An antibody Fv against a Kurthia alkylhydroperoxidase

The starting design is an antibody Fv that lies across a largely helical face of an alkylhydroperoxidase from Kurthia. All structures and binding outcomes described here are computed, and none comes from experiment.

Target sequence: MTPFQQLLSFDLTVQSLWGKMSEVLEKDNHLSADLKEEVRKTLAQENGCLYCKAKGKPNPRLYDEKMAVCTGYAEAFLKSKGQTPLAVTEVLNDYLTKEEKDELLAFICFITASQYLGALHQLQPIISK

Starting design: VH: QVQLVETGGGLVQPGGSLRLSCEASEISSKPGPMTWVRQAPGKGLEWVSLILSSGESYLSDSLKGRFTVSRDNSKNTMNLEMNSLRAGDTAVYYCARVGVKPGGFMFVWGQGTTVTVSS VL: AIQLTQSPSSLSASVGDRVTITCQATHDIGGNLNWYQQKPGKAPKLLIYDASRLQTGVPSRFSGSGFGTTFTFTISSLQPEDIATYFCHQLGYYSLIFGPGTKVEIK

Here is the predicted structure of the unmutated complex.
Amino acid sequence: MTPFQQLLSFDLTVQSLWGKMSEVLEKDNHLSADLKEEVRKTLAQENGCLYCKAKGKPNPRLYDEKMAVCTGYAEAFLKSKGQTPLAVTEVLNDYLTKEEKDELLAFICFITASQYLGALHQLQPIISK
Amino acid sequence: QVQLVETGGGLVQPGGSLRLSCEASEISSKPGPMTWVRQAPGKGLEWVSLILSSGESYLSDSLKGRFTVSRDNSKNTMNLEMNSLRAGDTAVYYCARVGVKPGGFMFVWGQGTTVTVSS
Amino acid sequence: AIQLTQSPSSLSASVGDRVTITCQATHDIGGNLNWYQQKPGKAPKLLIYDASRLQTGVPSRFSGSGFGTTFTFTISSLQPEDIATYFCHQLGYYSLIFGPGTKVEIK
Repeated sequence: MTPFQQLLSFDLTVQSLWGKMSEVLEKDNHLSADLKEEVRKTLAQENGCLYCKAKGKPNPRLYDEKMAVCTGYAEAFLKSKGQTPLAVTEVLNDYLTKEEKDELLAFICFITASQYLGALHQLQPIISK
Repeated sequence: QVQLVETGGGLVQPGGSLRLSCEASEISSKPGPMTWVRQAPGKGLEWVSLILSSGESYLSDSLKGRFTVSRDNSKNTMNLEMNSLRAGDTAVYYCARVGVKPGGFMFVWGQGTTVTVSS
Repeated sequence: AIQLTQSPSSLSASVGDRVTITCQATHDIGGNLNWYQQKPGKAPKLLIYDASRLQTGVPSRFSGSGFGTTFTFTISSLQPEDIATYFCHQLGYYSLIFGPGTKVEIK
């Protein structure tokens, strides 16, 4: 059981469903798992979960255009405090299919909720020897 | 990378018309939102218009009815049609769009084209 | 509608001086504020994005700070090549929102 999973031990049904959602959203689908991991790392830099942040930094040197757009949108999401500017949202529509965009938005929201949970509990990084 | 080149500037009489063009080079090859911004001599930057890939457009309230923005995605171009020109429309006109960088969005600017409205 | 103001509108300083320019937003814009340099006859050049992040290739004497409604732009040691107009910029929902600019000159 990971330190994050332990945060959901107040209800085993919630813990199980959260875990299954995480597995489904993190796998290859319309968007690759590699792309989604870069989005997760981008969000983790700013959402306040030190445990989540410690799992790795974004690696922009490896980005193709689609990865750059998706991680850039995640940055705009972090800064918008509301609706993302239309020009930013429209760039996303130019690079992604509808299915890819819907998956990205769902992934961003789910990961943000998870990272906020870790942040609110002050979940600490696993210290290596 | 997208590069932007504006053309069509020049000298025009008050009440006249002019058509500006902005061509985006296709290094990344996506049609995207494009904007016009202008700067009168010695003045600040003023937003003129936004046009989306769909052709849906937005203009500054003060320019509605005189200016029209359009685009041709097959040529990767945006146009600004300026009518009933006034001395106050004298400016350098810049084309700009949202650029994609790792970790963010920013505006990419063209070099500008100069419009002078004078008798 | 969000508006940006800048102060001062112009300044003169000596080479080596610290220069500070302030930008105010009418509404909380978080970190959505950029700083541009424009030299006469040239297109605007991005210096600072997201309030405080230095654009690649921009000298470290340039910096920015702020969040919400109040932002500052600083040149730690003014150089002759820094003669320019500096303005803040925010990407709005439909439009671009610009500050009026601050003209920086050498005494």

Binder residues are marked HC for the heavy chain or LC for the light chain, and numbering runs sequentially along each chain.

The heavy chain covers a mostly hydrophobic patch. HC Phe105 rests against target Gly72, Tyr73, Val88 and Val91, HC Pro33 and HC Val98 meet target Ala87 and Val91, and HC Val100 lies on target Ala68 and Val69. Both chains gather around target Leu86. The light chain also faces a charged region, where LC Asp28 and LC Arg53 form salt bridges with target Lys81 and Glu75, respectively. This design is the initial running best, and each mutant is made from and compared with the running best at that point.

The first mutant has leucine in place of LC Ile29, which grazes target Lys79, and asparagine in place of LC Tyr93, which lies against target Pro85 and Leu86. Predicted binding is essentially unchanged. LC Leu29 makes no lasting contact, while LC Asn93 keeps a backbone hydrogen bond with target Leu86 and adds a further bond to that backbone, perhaps offsetting the lost ring packing. Neither edit is kept.

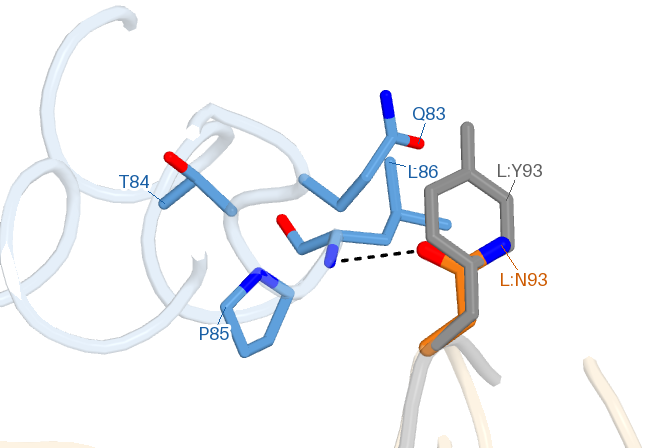
Asparagine in place of LC Tyr93 beside target Pro85 and Leu86, with the old side chain gray, the new one orange and target residues blue. Each close-up shows one of several predicted models, with close polar atoms joined by dashes; the text counts only contacts that most of the models share.

Next come phenylalanine in place of HC Pro31 and alanine in place of HC Gly103, residues that only brush target Asp94 and Glu75, respectively. The predicted effect is neutral, and the running best stands. HC Phe31 still only brushes target Asp94, and HC Ala103 skims target Ala68, Thr71, Gly72 and Glu75, so probably little extra surface is buried.

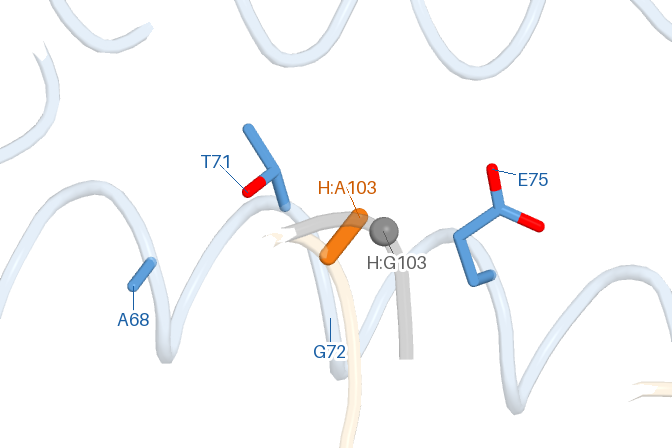
Alanine in place of HC Gly103, near target Ala68, Thr71, Gly72 and Glu75.

Tyrosine in place of HC Pro31, at the fringe of target Asp94, is paired with leucine in place of HC Phe105, the ring on the hydrophobic patch. By the model, this mutant is about as likely to bind, and it is set aside. HC Leu105 sits on target Val69 and Gly72. Target Asp94 gains a backbone hydrogen bond from HC Tyr31 and a salt bridge from HC Arg97 but loses its bond to HC Ser53, so gains and losses may cancel.

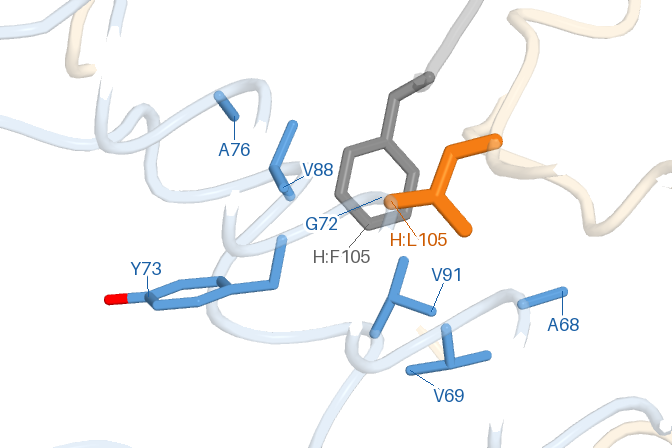
Leucine in place of HC Phe105, among target Val69, Gly72, Tyr73, Val88 and Val91.

Another mutant puts histidine in place of HC Ser53, which hydrogen-bonds to target Asp94, and threonine in place of LC Asp28, the partner of target Lys81. It is neither a better nor a poorer predicted binder, and is not retained. Neither new residue holds a contact, which suggests that the original polar links add little, as is common where water competes for them.

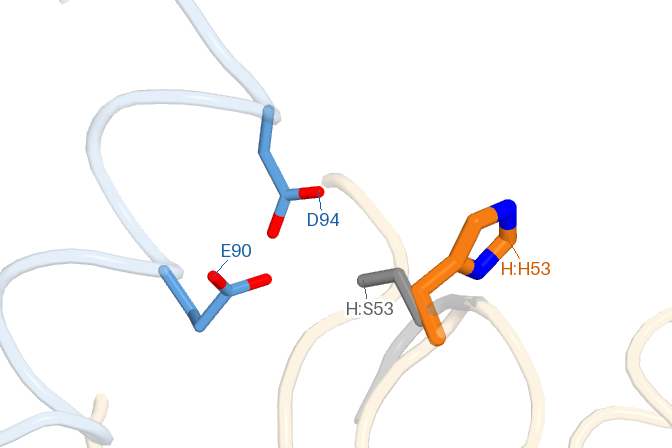
Histidine in place of HC Ser53, with target Glu90 and Asp94.

A single edit follows: threonine in place of LC Leu91, which leans on target Pro85. It is predicted to destabilize the complex, so leucine stays. The mutant cannot be placed on the target reliably, leaving its contacts unknown. A short side chain that branches next to the backbone may fail to reach the proline ring.

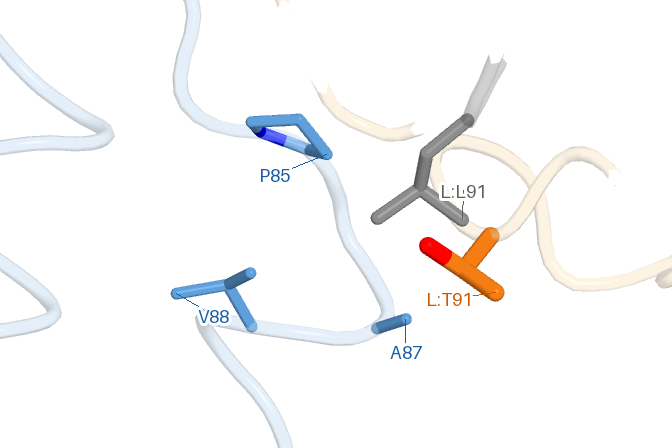
Threonine in place of LC Leu91, with target Pro85, Ala87 and Val88.

The next mutant carries leucine in place of HC Val98, which touches target Ala87 and Val91. The predicted effect is positive, and this becomes the running best. HC Leu98 keeps those contacts and also reaches target Val88, while HC Ser29 gains a hydrogen bond to target Glu65. The longer aliphatic side chain probably fills the space over the nonpolar patch more completely.

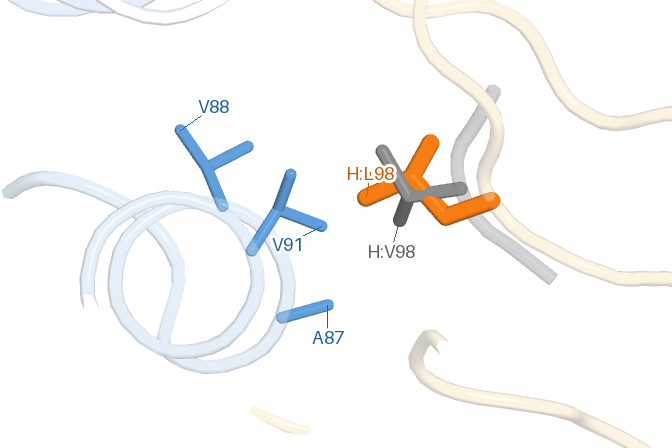
Leucine in place of HC Val98, against target Ala87, Val88 and Val91.

Phenylalanine in place of HC Gly32, in faint contact with target Asp94, is then combined with glycine in place of LC Leu91, the neighbor of target Pro85. The result is a far poorer predicted binder and is discarded. No dependable bound arrangement emerges. Lost packing on the proline and crowding by the new ring are both plausible causes, and this mutant cannot separate them.

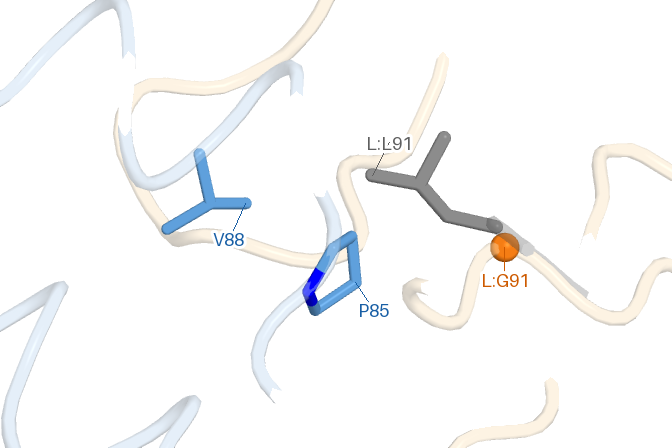
Glycine in place of LC Leu91, laid onto the earlier design's pose beside target Pro85 and Val88.

Tyrosine in place of HC Phe105 adds a hydroxyl to the ring that covers target Gly72, Tyr73, Val88 and Val91. The complex is predicted to be about as stable as before, and phenylalanine remains. HC Tyr105 keeps most of the packing and hydrogen-bonds to the backbone of target Val69 and Tyr73. Those bonds may merely repay the cost of taking the hydroxyl out of water.

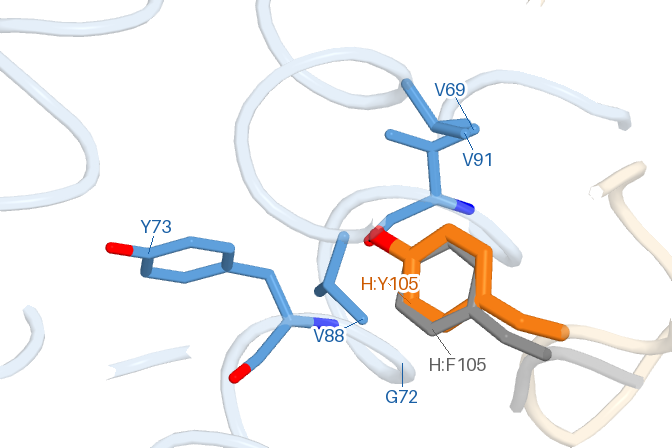
Tyrosine in place of HC Phe105, with target Val69, Gly72, Tyr73, Val88 and Val91.

With threonine in place of HC Gly104, which scarcely meets target Gly72, predicted binding holds level. HC Thr104 makes the same marginal contact, so the added side chain apparently finds little to grip. The edit is dropped.

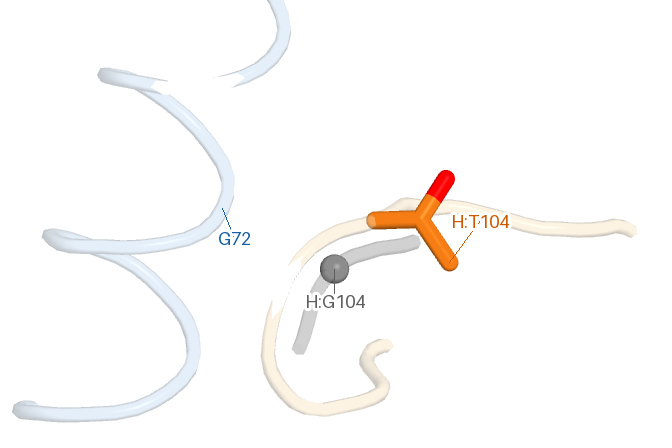
Threonine in place of HC Gly104, near target Gly72.

Leucine in place of HC Phe105 now appears alone, removing the ring from target Gly72, Tyr73, Val88 and Val91. The predicted effect is negligible, and the running best is unchanged. HC Leu105 again settles on target Val69 and Gly72. This position seems to accept a sizable hydrophobic group whether or not it is aromatic.

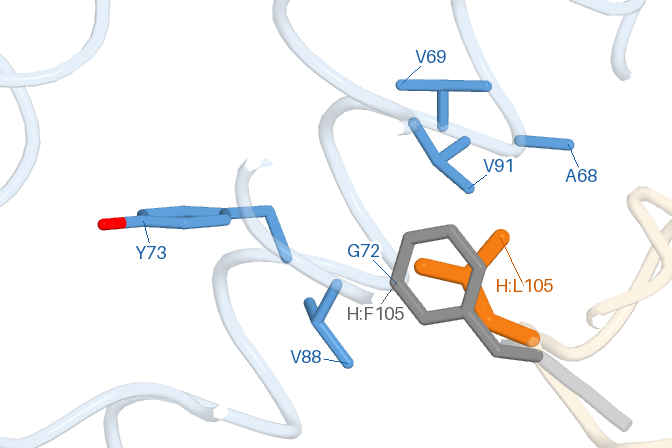
Leucine in place of HC Phe105, facing target Val69, Gly72, Tyr73, Val88 and Val91.

The following mutant has arginine in place of LC Gly30 and tyrosine in place of LC Gly31, where both glycines only graze target Lys79. By the model it is far more likely to bind, and both edits enter the running best. LC Arg30 hydrogen-bonds to the backbone of target Leu78 and lies along target Lys81. LC Tyr31 rests on target Glu46 and Lys79 and hydrogen-bonds to target Glu75. Nearby, LC Asn32 and LC Tyr93 gain packing on target Lys79 and Thr84, respectively. The likely reason is that long side chains span a gap the glycines leave open, covering the carbon stems of charged residues while supplying polar partners.

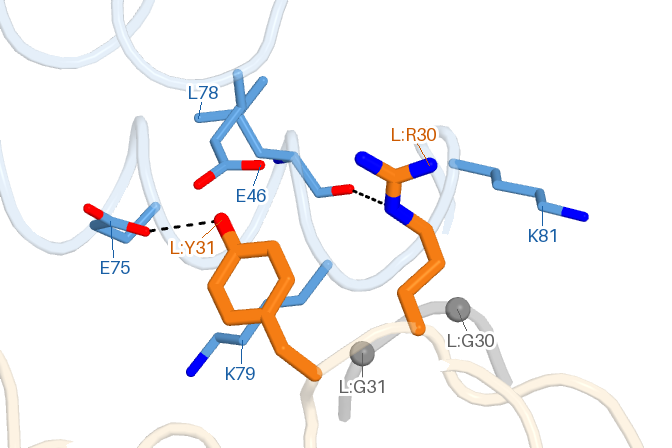
Arginine in place of LC Gly30 and tyrosine in place of LC Gly31, with target Glu46, Glu75, Leu78, Lys79 and Lys81.

Tyrosine in place of HC Leu98, which sits on target Ala87, Val88 and Val91, comes with glycine in place of LC Tyr31, which engages target Glu46, Glu75 and Lys79. Together they are predicted to destabilize the complex greatly, and neither is kept. HC Tyr98 no longer packs against target Val91, and LC Gly31 retains only a trace of contact with target Lys79. An ill-fitting ring at the first site, a missing ring at the second, or both could be responsible.

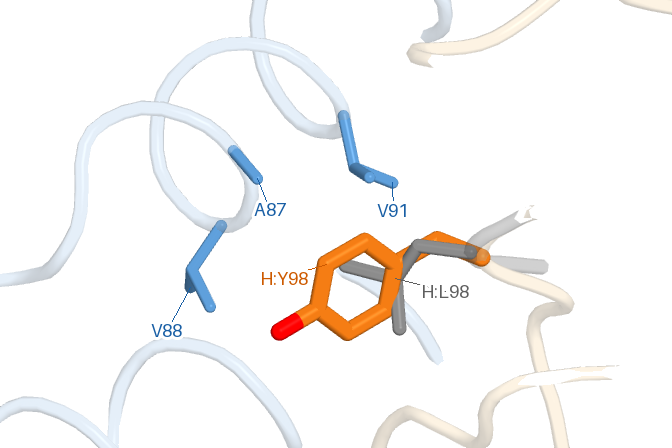
Tyrosine in place of HC Leu98, beside target Ala87, Val88 and Val91.

Histidine in place of LC Tyr31 changes only the ring that meets target Glu46, Glu75 and Lys79. The predicted effect is negative, so tyrosine stays. LC His31 still lies on target Glu46 and Lys79 but makes no hydrogen bond to target Glu75, and LC Asp50 loses its packing on target Lys79. The reach and hydroxyl of tyrosine therefore appear to matter here.

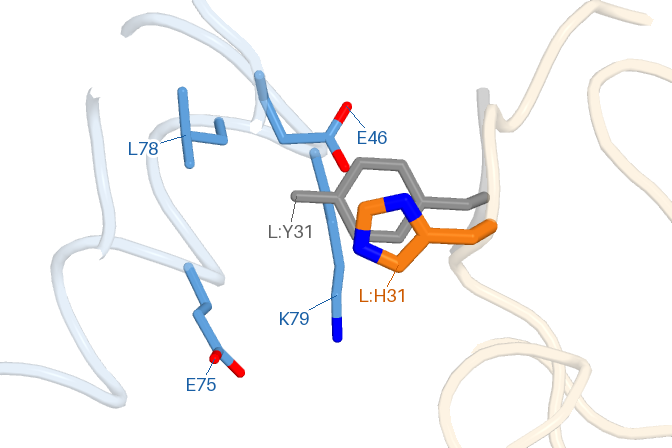
Histidine in place of LC Tyr31, with target Glu46, Glu75, Leu78 and Lys79.

A further mutant combines threonine in place of HC Ser53, which touches target Glu90 and bonds to target Asp94, with glutamate in place of LC Leu91, on target Pro85. It is a comparable predicted binder and is not carried forward. Both new residues preserve the old contacts. The methylene groups of glutamate may stand in for leucine against the proline, as the shorter threonine and glycine presumably cannot, although those edits are made in earlier designs.

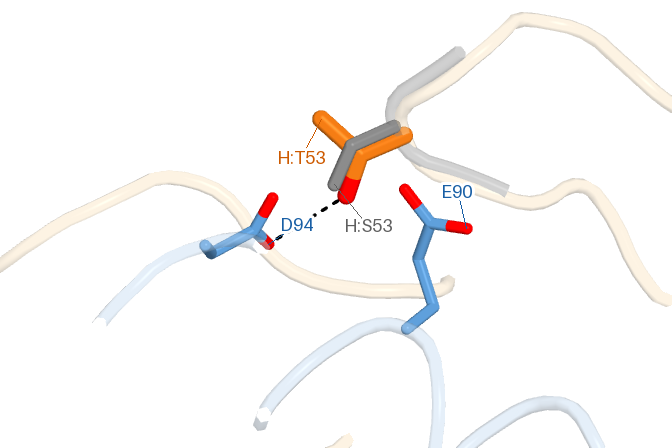
Threonine in place of HC Ser53, next to target Glu90 and Asp94.

Threonine in place of HC Ser53, beside target Glu90 and Asp94, is next joined by lysine in place of LC Arg53, which by now has only a tenuous contact with target Glu75. The pair is predicted to stabilize the complex and passes into the running best. LC Lys53 forms a salt bridge with target Glu75. HC Thr53 both bonds to and packs against target Asp94, and it and HC Ser54 gain backbone hydrogen bonds to target Glu90. The restored charge pair and a snugger heavy-chain loop may each contribute, but neither edit is tested alone.

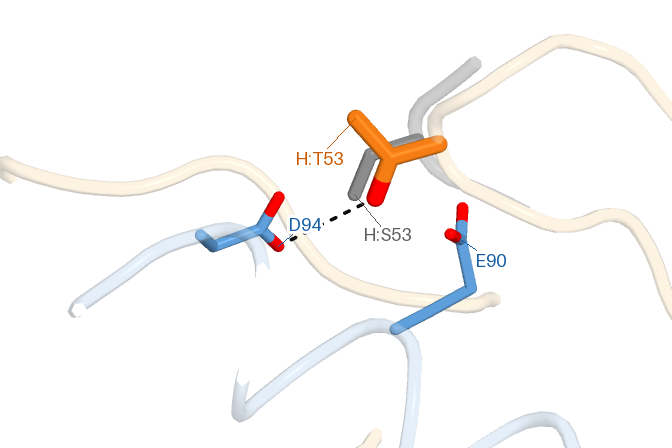
Threonine in place of HC Ser53, shown with target Glu90 and Asp94.

Valine in place of HC Gly99, which has no persistent contact, accompanies glutamate in place of LC Leu91, on target Pro85. The modelled likelihood of binding hardly moves, and the edits are left out. HC Val99 gains no steady contact and LC Glu91 again rests on the proline, consistent with glutamate being tolerated there.

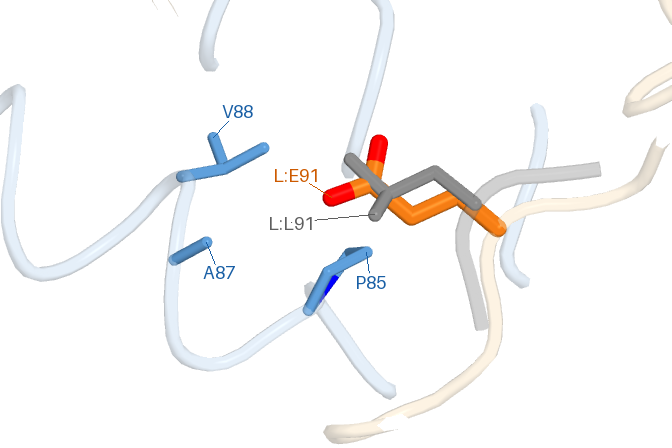
Glutamate in place of LC Leu91, near target Pro85, Ala87 and Val88.

The best design overall carries HC Thr53, HC Leu98, LC Arg30, LC Tyr31 and LC Lys53. It is a far better predicted binder than the starting design, and its interface is modelled with confidence.

Final design: VH: QVQLVETGGGLVQPGGSLRLSCEASEISSKPGPMTWVRQAPGKGLEWVSLILTSGESYLSDSLKGRFTVSRDNSKNTMNLEMNSLRAGDTAVYYCARLGVKPGGFMFVWGQGTTVTVSS VL: AIQLTQSPSSLSASVGDRVTITCQATHDIRYNLNWYQQKPGKAPKLLIYDASKLQTGVPSRFSGSGFGTTFTFTISSLQPEDIATYFCHQLGYYSLIFGPGTKVEIK

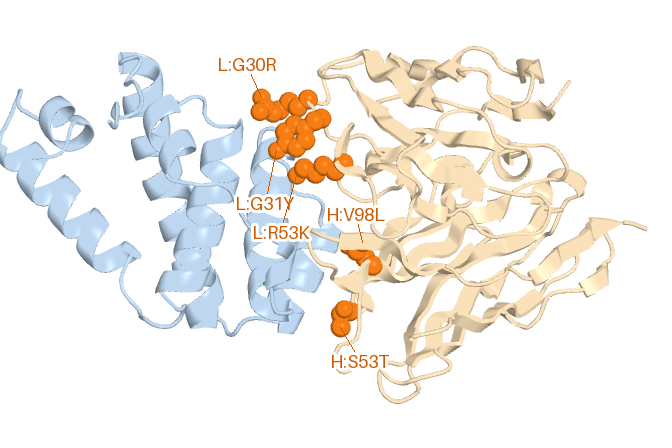
The whole final complex, with the target pale blue, the binder pale orange and the side chains that differ from the start as orange spheres.

On this target, the predictions favor a binder that fits the hydrophobic patch closely and also reaches into the charged region beside it. Over target Ala87, Val88 and Val91, they prefer leucine to valine at HC position 98, while phenylalanine, tyrosine and leucine serve about equally at HC position 105. Toward target Glu75, Lys79 and Lys81, the largest predicted gain comes from LC Arg30 with LC Tyr31, long side chains that both pack and hydrogen-bond. HC Thr53 and LC Lys53 are favored as a pair, each facing acidic target residues. LC position 91 appears to need enough length to lie on target Pro85, as leucine and glutamate do.

The predictions argue against threonine at LC position 91 and histidine at LC position 31. Glycine at either site, phenylalanine at HC position 32 and tyrosine at HC position 98 are also suspect, though their predicted losses are seen only in combination. Added bulk at HC positions 31, 99, 103 and 104, which have little contact with the target, brings no evident predicted benefit.